# Editing an antibody Fv against a PadR family regulator

The target is a PadR family transcriptional regulator from Eubacteriales: MFDQAQLRKGTLEGCILKIIDREPTYGYAIATTLRDSGFADLTEGTLYPLLLRLERKGLIAAEYRAGSGGPSRKYYRLTPDGVQYLNEFTEAWQNASDTVNRILHDKEG

The starting binder is an antibody Fv with heavy and light variable domains: VH: QITLKESGPTLVKPTQTLTLTCTVSGFSDNVPGVHWIRQPPGKALEWLGVIYLADEKDYNAAFMSRLTITKDNSKNQVVLTMNNMDPVDTATYYCARMERSGFAFAYWGQGTLVTVSS VL: DIQMTQSPSSLSASVGDRVTITCKASQDVKKLVAWYQQKPGKAPKLLIYDASNRATGVPDRFSGSGYGTDFTFTISSLQPEDIATYFCQQTISTPPTFGQGTKLEIK

Computed backbone of the complex, before any changes:
Amino acid sequence: MFDQAQLRKGTLEGCILKIIDREPTYGYAIATTLRDSGFADLTEGTLYPLLLRLERKGLIAAEYRAGSGGPSRKYYRLTPDGVQYLNEFTEAWQNASDTVNRILHDKEG
Amino acid sequence: QITLKESGPTLVKPTQTLTLTCTVSGFSDNVPGVHWIRQPPGKALEWLGVIYLADEKDYNAAFMSRLTITKDNSKNQVVLTMNNMDPVDTATYYCARMERSGFAFAYWGQGTLVTVSS
Amino acid sequence: DIQMTQSPSSLSASVGDRVTITCKASQDVKKLVAWYQQKPGKAPKLLIYDASNRATGVPDRFSGSGYGTDFTFTISSLQPEDIATYFCQQTISTPPTFGQGTKLEIK
């Protein structure tokens, strides 16, 4: 039985960074976007430790922001290092996925 | 290259409802967060509200009784509806986005002037 | 809401001059302040975010500094194309709020 957690371990942080890159956002919204994108089994117990790790690595920063009439929430944004890391991940993933797809879908030339 | 463009009527009578559309292009996914901001002639910018990628909304309390923001991902559009317009609502209306700029607005549409007069 | 108060409201300077505009927040906004340039009939253009970071493609002559409530925006050597209105924005809370602007003219 294939262990999808191993494939996810290598890619999920990049996906999180991309979601934050599109717009500064908070944990619940990130989880919702990931589930809607195909990580249907993602739990908050998996997500929040990853966010903490990304923050400790200096790839994202958090600020508490007050909404209109609502409670403050912890919003995440990319740091300059986070932007660089995301660019490198995107290129590395493209290269890796091209290589894997070529092997899995070998074609007659 | 992300672009935003506002469209809608330029003249509205008092008490009428304004409907403006922001068309967003340059991406292939669902529409990410779009903010609406207006500028009365000769005055400071005023933030009106936002709709996010996950469809969550937030509104400026000063306008929230008259304001609705919605989106249609299939059309790449975000729509502002503002009820009960008054001449003081005459302004240039912008849609804008945050991206790689902290919580600042890096991308703006060109704006559309809406005049409210009888 | 957090009030953003700019000074001066207008400014006239010569090409090559150093120009300084200040912005005061009504409460602590940490470093979360942005600066914009707006030319007549155009949308605002982001110049500075997080008090001191230049946005992509913004020339080195534009800079910013500050923390807490007092913020400064500087053009180190004024160029003819810098004629515009400049304004600050706090980005710490909603509604984000903007300064009234400083109109910059060149003599």
């Amino acid at each position: 039985m294939f262990d999808q957690a191993q494939l996810r371990k290598g890619t999920l942080e990049g996906c999180i960074l991309k979601i934050i890159d599109r717009e500064p956002t908070y944990g619940y919204a990130i989880a919702t976007t990931l589930r809607d994108s195909g990580f249907a089994d993602l739990t908050e117990g998996t997500l929040y430790p990853l966010l903490l790790r990304l923050e400790r690595k200096g790839l994202i920063a958090a600020e508490y922001r007050a909404g209109s009439g609502g409670p403050s929430r912890k919003y995440y944004r990319l740091t300059p290092d986070g932007v660089q890391y995301l660019n490198e991940f995107t290129e590395a993933w493209q290269n890796a996925s091209d290589t894997v797809n070529r092997i899995l879908h070998d074609k007659e030339g | 290259q992300i672009t935003l463009k506002e469209s809608g009527p330029t003249l509205v009578k008092p008490t009428q409802t304004l409907t403006l559309t922001c068309t967003v292009s340059g991406f292939s996914d669902n529409v990410p967060g779009v903010h609406w901001i207006r500028q009365p002639p000769g005055k400071a910018l005023e933030w009106l509200g936002v709709i996010y990628l996950a469809d969550e909304k937030d509104y400026n309390a000063a306008f929230m009784s008259r304001l609705t923001i919605t989106k249609d991902n299939s059309k790449n559009q975000v729509v502002l509806t503002m009820n009960n317009m008054d001449p003081v609502d005459t302004a240039t209306y912008y849609c804008a986005r945050m991206e790689r700029s902290g919580f600042a607005f890096a991308y703006w549409g060109q704006g559309t002037l809406v005049t409210v007069s009888s | 809401d957090i009030q953003m108060t700019q000074s001066p409201s207008s400014l006239s300077a010569s090409v090559g001059d150093r120009v300084t505009i200040t912005c005061k927040a009504s409460q602590d906004v940490k470093k979360l302040v942005a600066w914009y340039q707006q030319k007549p009939g155009k949308a605002p253009k982001l110049l500075i975010y997080d008090a001191s970071n230049r946005a992509t493609g913004v020339p080195d002559r534009f800079s910013g500094s500050g923390y807490g409530t007092d913020f400064t925006f500087t053009i180190s050597s004024l160029q003819p194309e810098d004629i515009a209105t400049y304004f600050c924005q706090q980005t710490i809370s909603t509604p984000p709020t903007f300064g009234q602007g400083t109109k910059l003219e060149i003599k």

The site on the target comprises a helix end and adjoining loop (Asp21 to Pro24), a strand and loop (Glu63 to Ser68), and a second strand leading into a helix (Tyr75 to Asn87). Numbering is sequential along each chain. Nothing here is measured: structures and effects on binding are all computed predictions.

Each round tests a script-chosen edit on the parent sequence, meaning the best design so far.

## Round 1: heavy L53Y

Heavy Leu53, in CDR-H2, makes a backbone hydrogen bond to target Glu23. With L53Y in place, the binder is predicted to bind more tightly, and the edit is kept.

Tyr53 retains that bond, and it also rests against target Arg22 and hydrogen bonds to it. Tyrosine probably suits this spot because it offers arginine both a flat ring and a polar tip. Heavy Glu99 also stops sitting close to the like-charged target Asp21.

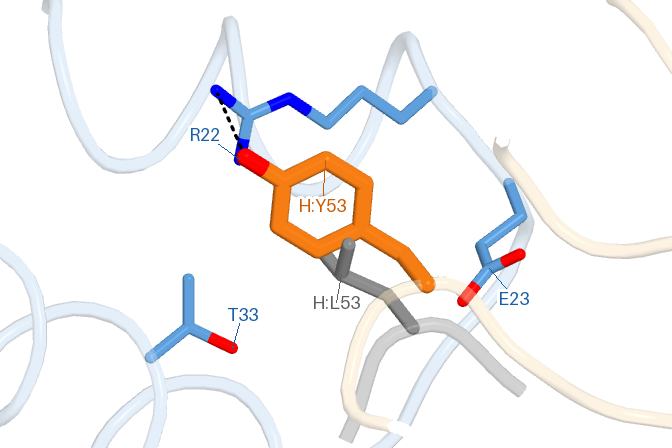
Heavy L53Y with target Arg22, Glu23 and Thr33, showing the old side chain in gray, the new one in orange and target residues in blue. The close-ups each come from a single predicted structure, whose polar contacts are dashed; the text goes by what most predictions agree on, which may be fewer bonds.

## Round 2: heavy P32L

Heavy Pro32, in CDR-H1, only grazes target Arg22 and Glu23. The prediction for P32L is a large setback, so the parent sequence stands.

The variant cannot be placed reliably on the target, which leaves its contacts unknown. Proline restricts the backbone, so it may hold a loop shape that leucine cannot.

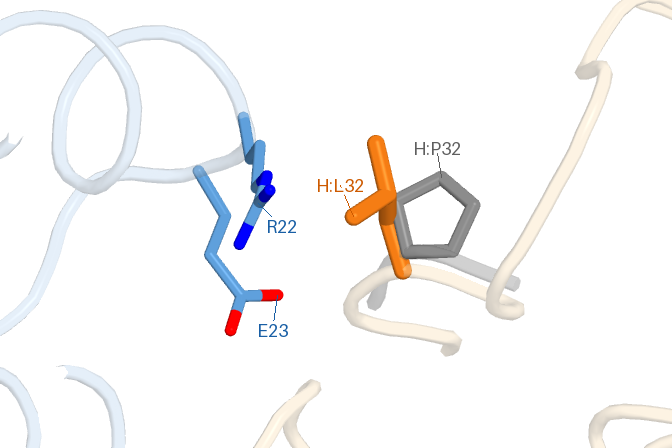
Heavy P32L with target Arg22 and Glu23.

## Round 3: heavy S101T

Heavy Ser101, in CDR-H3, has no lasting contact with the target. For the S101T variant, predicted affinity improves, and the edit is carried forward.

Thr101 makes a backbone hydrogen bond to target Arg77 and lies against Leu78 and Thr79, while heavy Pro32 settles onto target Arg22. Threonine's extra methyl group likely adds packing surface, and its branching may steady the loop.

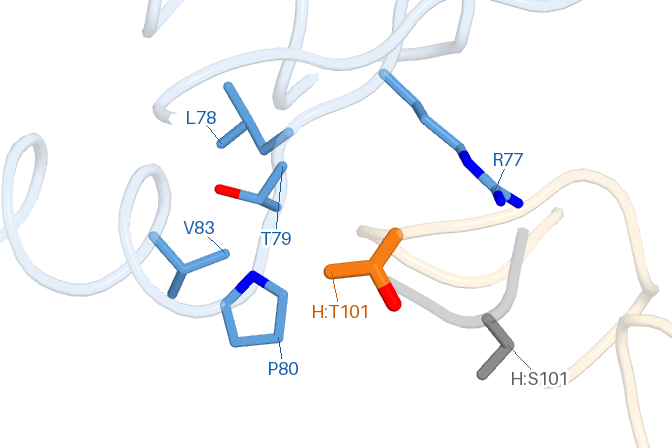
Heavy S101T with target Arg77, Leu78, Thr79, Pro80 and Val83, the old binder laid onto the new pose.

## Round 4: heavy Y59E

Heavy Tyr59, in CDR-H2, lightly brushes target Ser68. Modelling places Y59E below the parent sequence, and it is dropped.

Glu59 finds no stable partner on the target, and heavy Pro32 loses its packing against target Arg22. The tyrosine ring may support the binder's own structure in a way that a charged, flexible side chain does not.

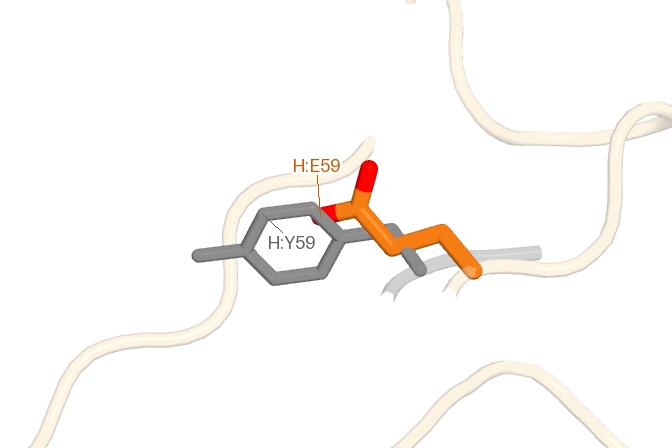
Heavy Y59E, with no target residue close enough to draw.

## Round 5: light D50E

Light Asp50, in CDR-L2, forms a salt bridge with target Arg77. Once D50E is made, the binder is expected to bind far more loosely, so aspartate stays.

Glu50 still forms the bridge, but heavy Thr101 comes away from target Leu78, and heavy Pro32 from target Arg22. Accommodating the extra methylene may shift the heavy loops, which would make length matter even when charge is preserved.

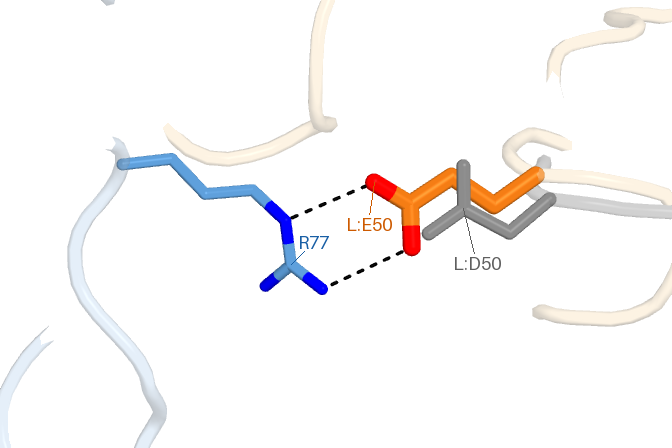
Light D50E with target Arg77.

## Round 6: heavy A106G

Heavy Ala106, at the end of CDR-H3, does not consistently touch the target. A106G comes out as a predicted improvement and joins the parent sequence.

Gly106 has no steady contact either, so the interface does not explain the gain. Glycine's backbone freedom may let the loop sit more comfortably.

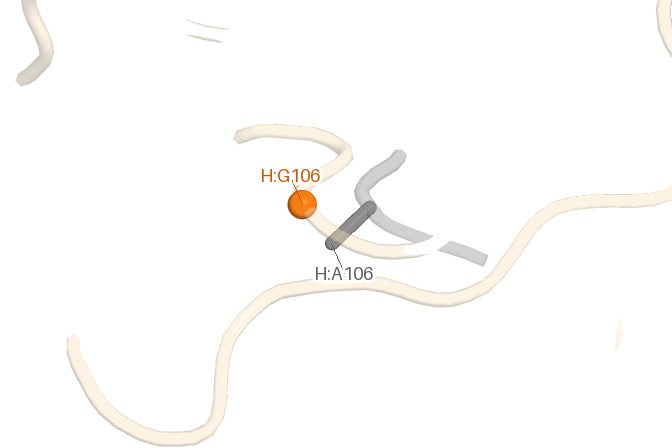
Heavy A106G, with no target residue within drawing range.

## Round 7: heavy V31D

Heavy Val31, in CDR-H1, has no regular partner on the target. For V31D, computed affinity declines sharply, and the edit is discarded.

No dependable bound arrangement emerges. If valine anchors the loop by tucking into the binder, a charge there would be costly to bury.

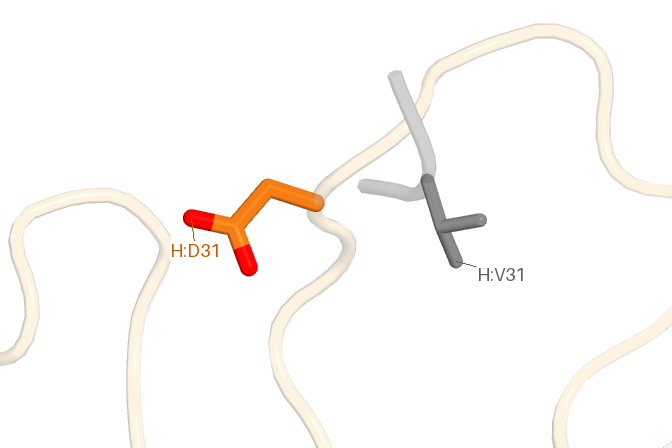
Heavy V31D, with no target residue near enough to show.

## Round 8: light N53T

Light Asn53, in CDR-L2, makes no sustained contact with the target. The prediction puts N53T about level with the parent sequence, which remains unchanged.

Thr53 is equally uninvolved, suggesting that either small polar residue is tolerated here.

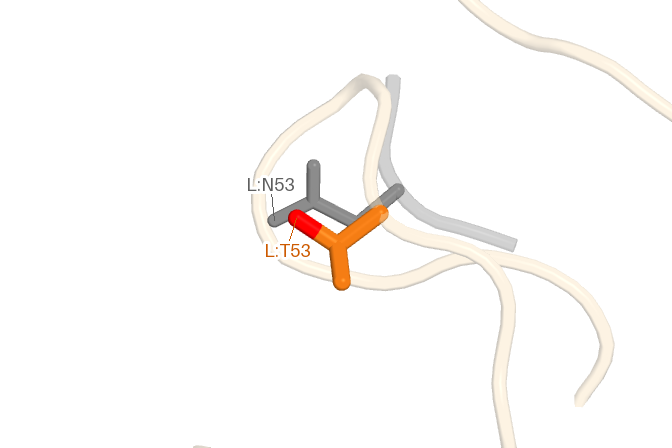
Light N53T, with no target residue close enough to draw.

## Round 9: heavy T101D

In the parent sequence, heavy Thr101 lies against target Leu78, Thr79 and Pro80. With T101D, the binder is predicted to hold the target much more loosely, and threonine is retained.

Asp101 only skims target Arg77 and Leu78. Heavy Phe103 loses its packing with target Arg77, as does heavy Pro32 with target Arg22, although heavy Glu56 gains a hydrogen bond to target Tyr26. The patch that threonine covers is uncharged and partly hydrophobic, probably a poor home for a carboxylate despite the nearby arginine.

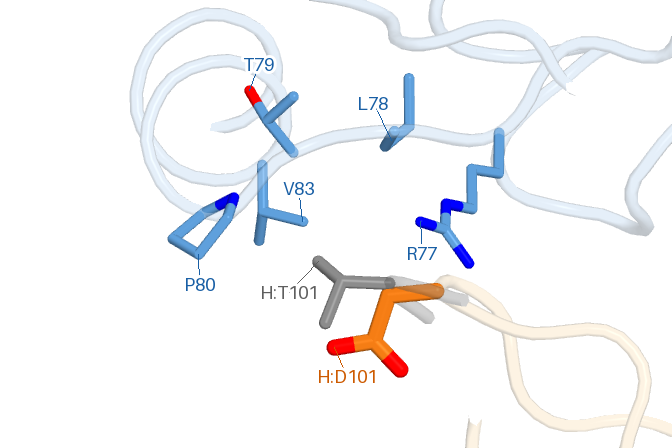
Heavy T101D with target Arg77, Leu78, Thr79, Pro80 and Val83.

## Round 10: heavy Y53N

Heavy Tyr53 packs against and hydrogen bonds to target Arg22, and its backbone bonds to Glu23. Y53N amounts to a large computed setback and is not kept.

Asn53 preserves the backbone bond and still touches Arg22, but no longer hydrogen bonds to it. Heavy Pro32 also leaves that arginine, while heavy Glu56 gains a bond to target Tyr26. Asparagine seems too short to replace tyrosine's ring and hydroxyl.

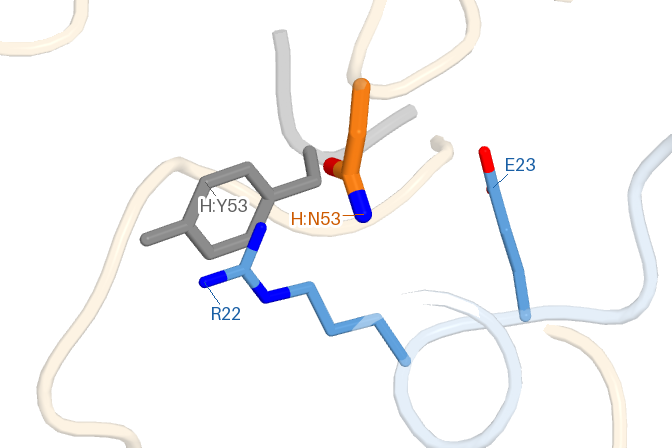
Heavy Y53N with target Arg22 and Glu23.

## Round 11: heavy E99S

Heavy Glu99, in CDR-H3, makes a backbone hydrogen bond to target Arg77. For E99S, modelled affinity improves, and the variant becomes the parent sequence.

Ser99 makes the same bond, and neighbouring heavy Arg100 gains a hydrogen bond to target Asn87. A small, neutral residue may help Arg100 settle. Shedding the charge may also suit the acidic target Asp21, which lies near Glu99 in the starting design.

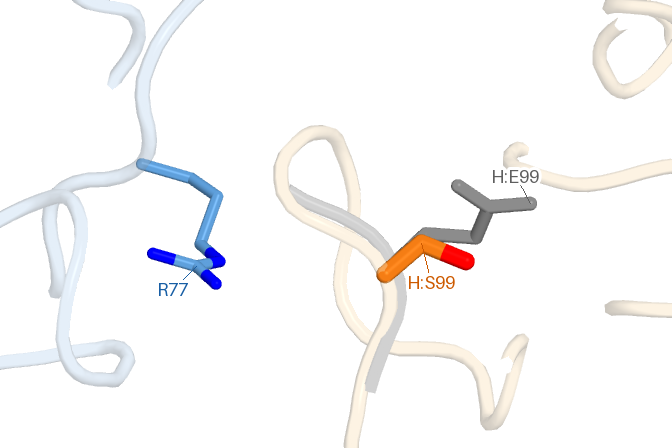
Heavy E99S with target Arg77.

## Round 12: heavy V31D

V31D is now tried on the parent sequence carrying E99S, where heavy Val31 still lacks a steady target contact. Computation places the variant far below the parent sequence, so valine stays.

Again its position on the target is uncertain. The repeat supports a structural role for valine that the CDR-H3 edit does not replace.

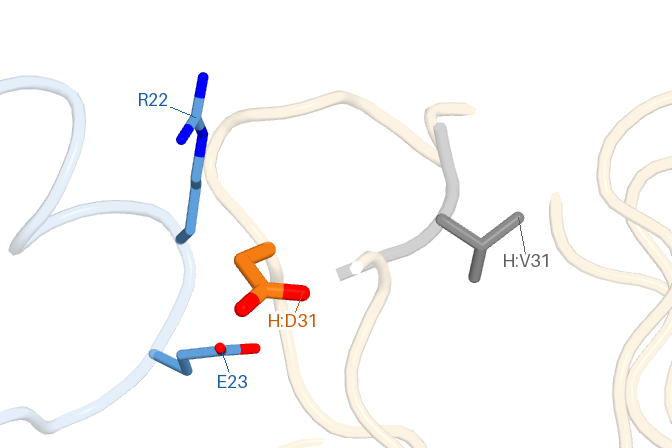
Heavy V31D with target Arg22 and Glu23, the variant laid onto the earlier design's pose.

## Round 13: heavy S99D

Heavy Ser99 bonds to target Arg77 through its backbone. Once S99D is introduced, the binder is expected to bind more loosely, and the edit is set aside.

Asp99 keeps the bond, and heavy Thr101 even gains packing with target Leu78, so the contacts do not account for the decline. Both acidic residues fare worse than serine here, which points to negative charge as the likely cost.

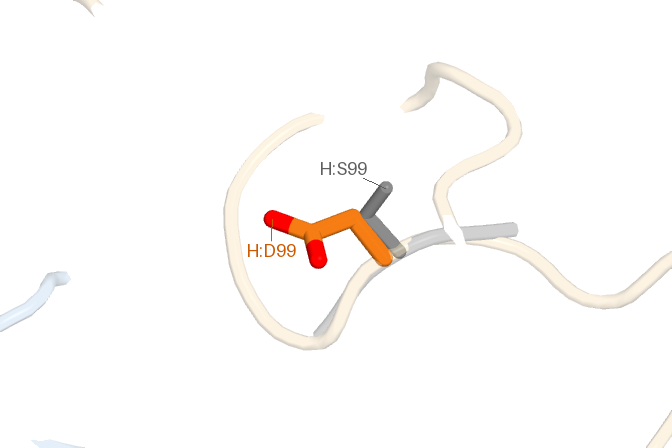
Heavy S99D, with no target residue near enough to show.

## Round 14: light K30N

Light Lys30, in CDR-L1, makes only glancing contact with target Tyr64. K30N is predicted to be roughly neutral and is not carried forward.

Asn30 has no lasting target contact, so lysine's marginal touch probably contributes little.

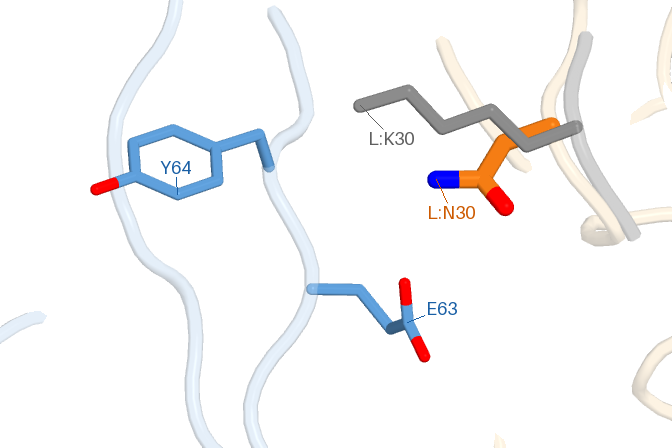
Light K30N with target Glu63 and Tyr64.

## Round 15: heavy Y53I

Heavy Tyr53 engages target Arg22 by packing and a hydrogen bond, and Glu23 by a backbone bond. For Y53I, predicted affinity declines, and tyrosine remains.

Ile53 keeps the backbone bond and leans on Glu23, but gives up Arg22, as does heavy Pro32. Of the residues tried here, only tyrosine hydrogen bonds to that arginine, which plausibly explains its advantage. The contacts leave unclear why isoleucine costs less than asparagine.

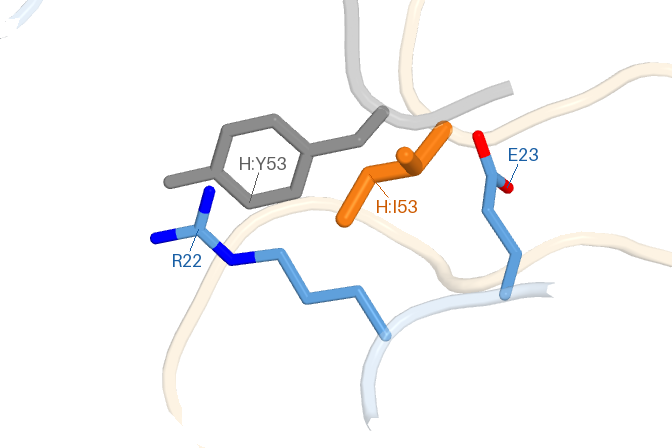
Heavy Y53I with target Arg22 and Glu23.

## The resulting design

The best design comes from round 11 and carries heavy L53Y, E99S, S101T and A106G, with the light chain unchanged. It is predicted to bind far better than the start, and its interface is modelled with confidence.

Its sequence is: VH: QITLKESGPTLVKPTQTLTLTCTVSGFSDNVPGVHWIRQPPGKALEWLGVIYYADEKDYNAAFMSRLTITKDNSKNQVVLTMNNMDPVDTATYYCARMSRTGFAFGYWGQGTLVTVSS VL: DIQMTQSPSSLSASVGDRVTITCKASQDVKKLVAWYQQKPGKAPKLLIYDASNRATGVPDRFSGSGYGTDFTFTISSLQPEDIATYFCQQTISTPPTFGQGTKLEIK

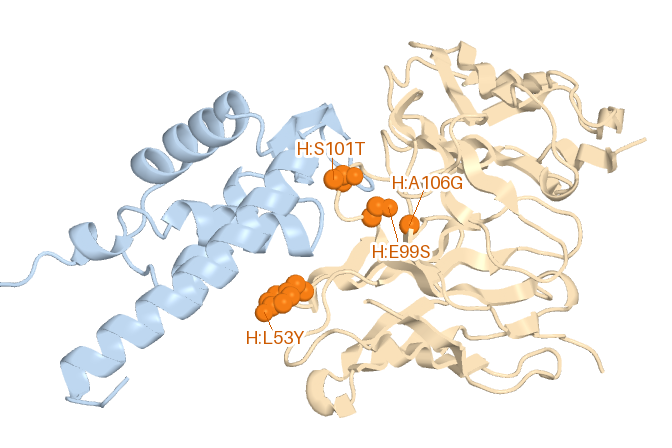
The whole final complex, with the target in pale blue, the binder in pale orange and side chains that differ from the start as orange spheres.

## What this target wants from a binder

The predictions favor an aromatic ring with a polar tip at heavy 53, where tyrosine meets target Arg22. In CDR-H3 they favor small, neutral side chains: serine at 99, threonine at 101 against target Thr79 and Pro80, and glycine at 106. At light 50 they prefer aspartate to the longer glutamate.

Unedited residues carry much of the remaining modelled interface. Heavy Arg100 forms a salt bridge with target Asp21, and heavy Phe103 nestles among target Pro24, Glu63, Arg65, Tyr75 and Arg77. Light Lys31 pairs with target Glu63, while the light CDR-L3 backbone bonds to target Arg65 and Ala66.

The predictions disfavor the acidic residues tried at heavy 31, 59, 99 and 101, leucine in place of heavy Pro32, and smaller substitutes for heavy Tyr53. Light 30 and light 53 tolerate the polar edits tried, but heavy Val31 and Pro32 suggest that having little target contact does not make a residue safe to change.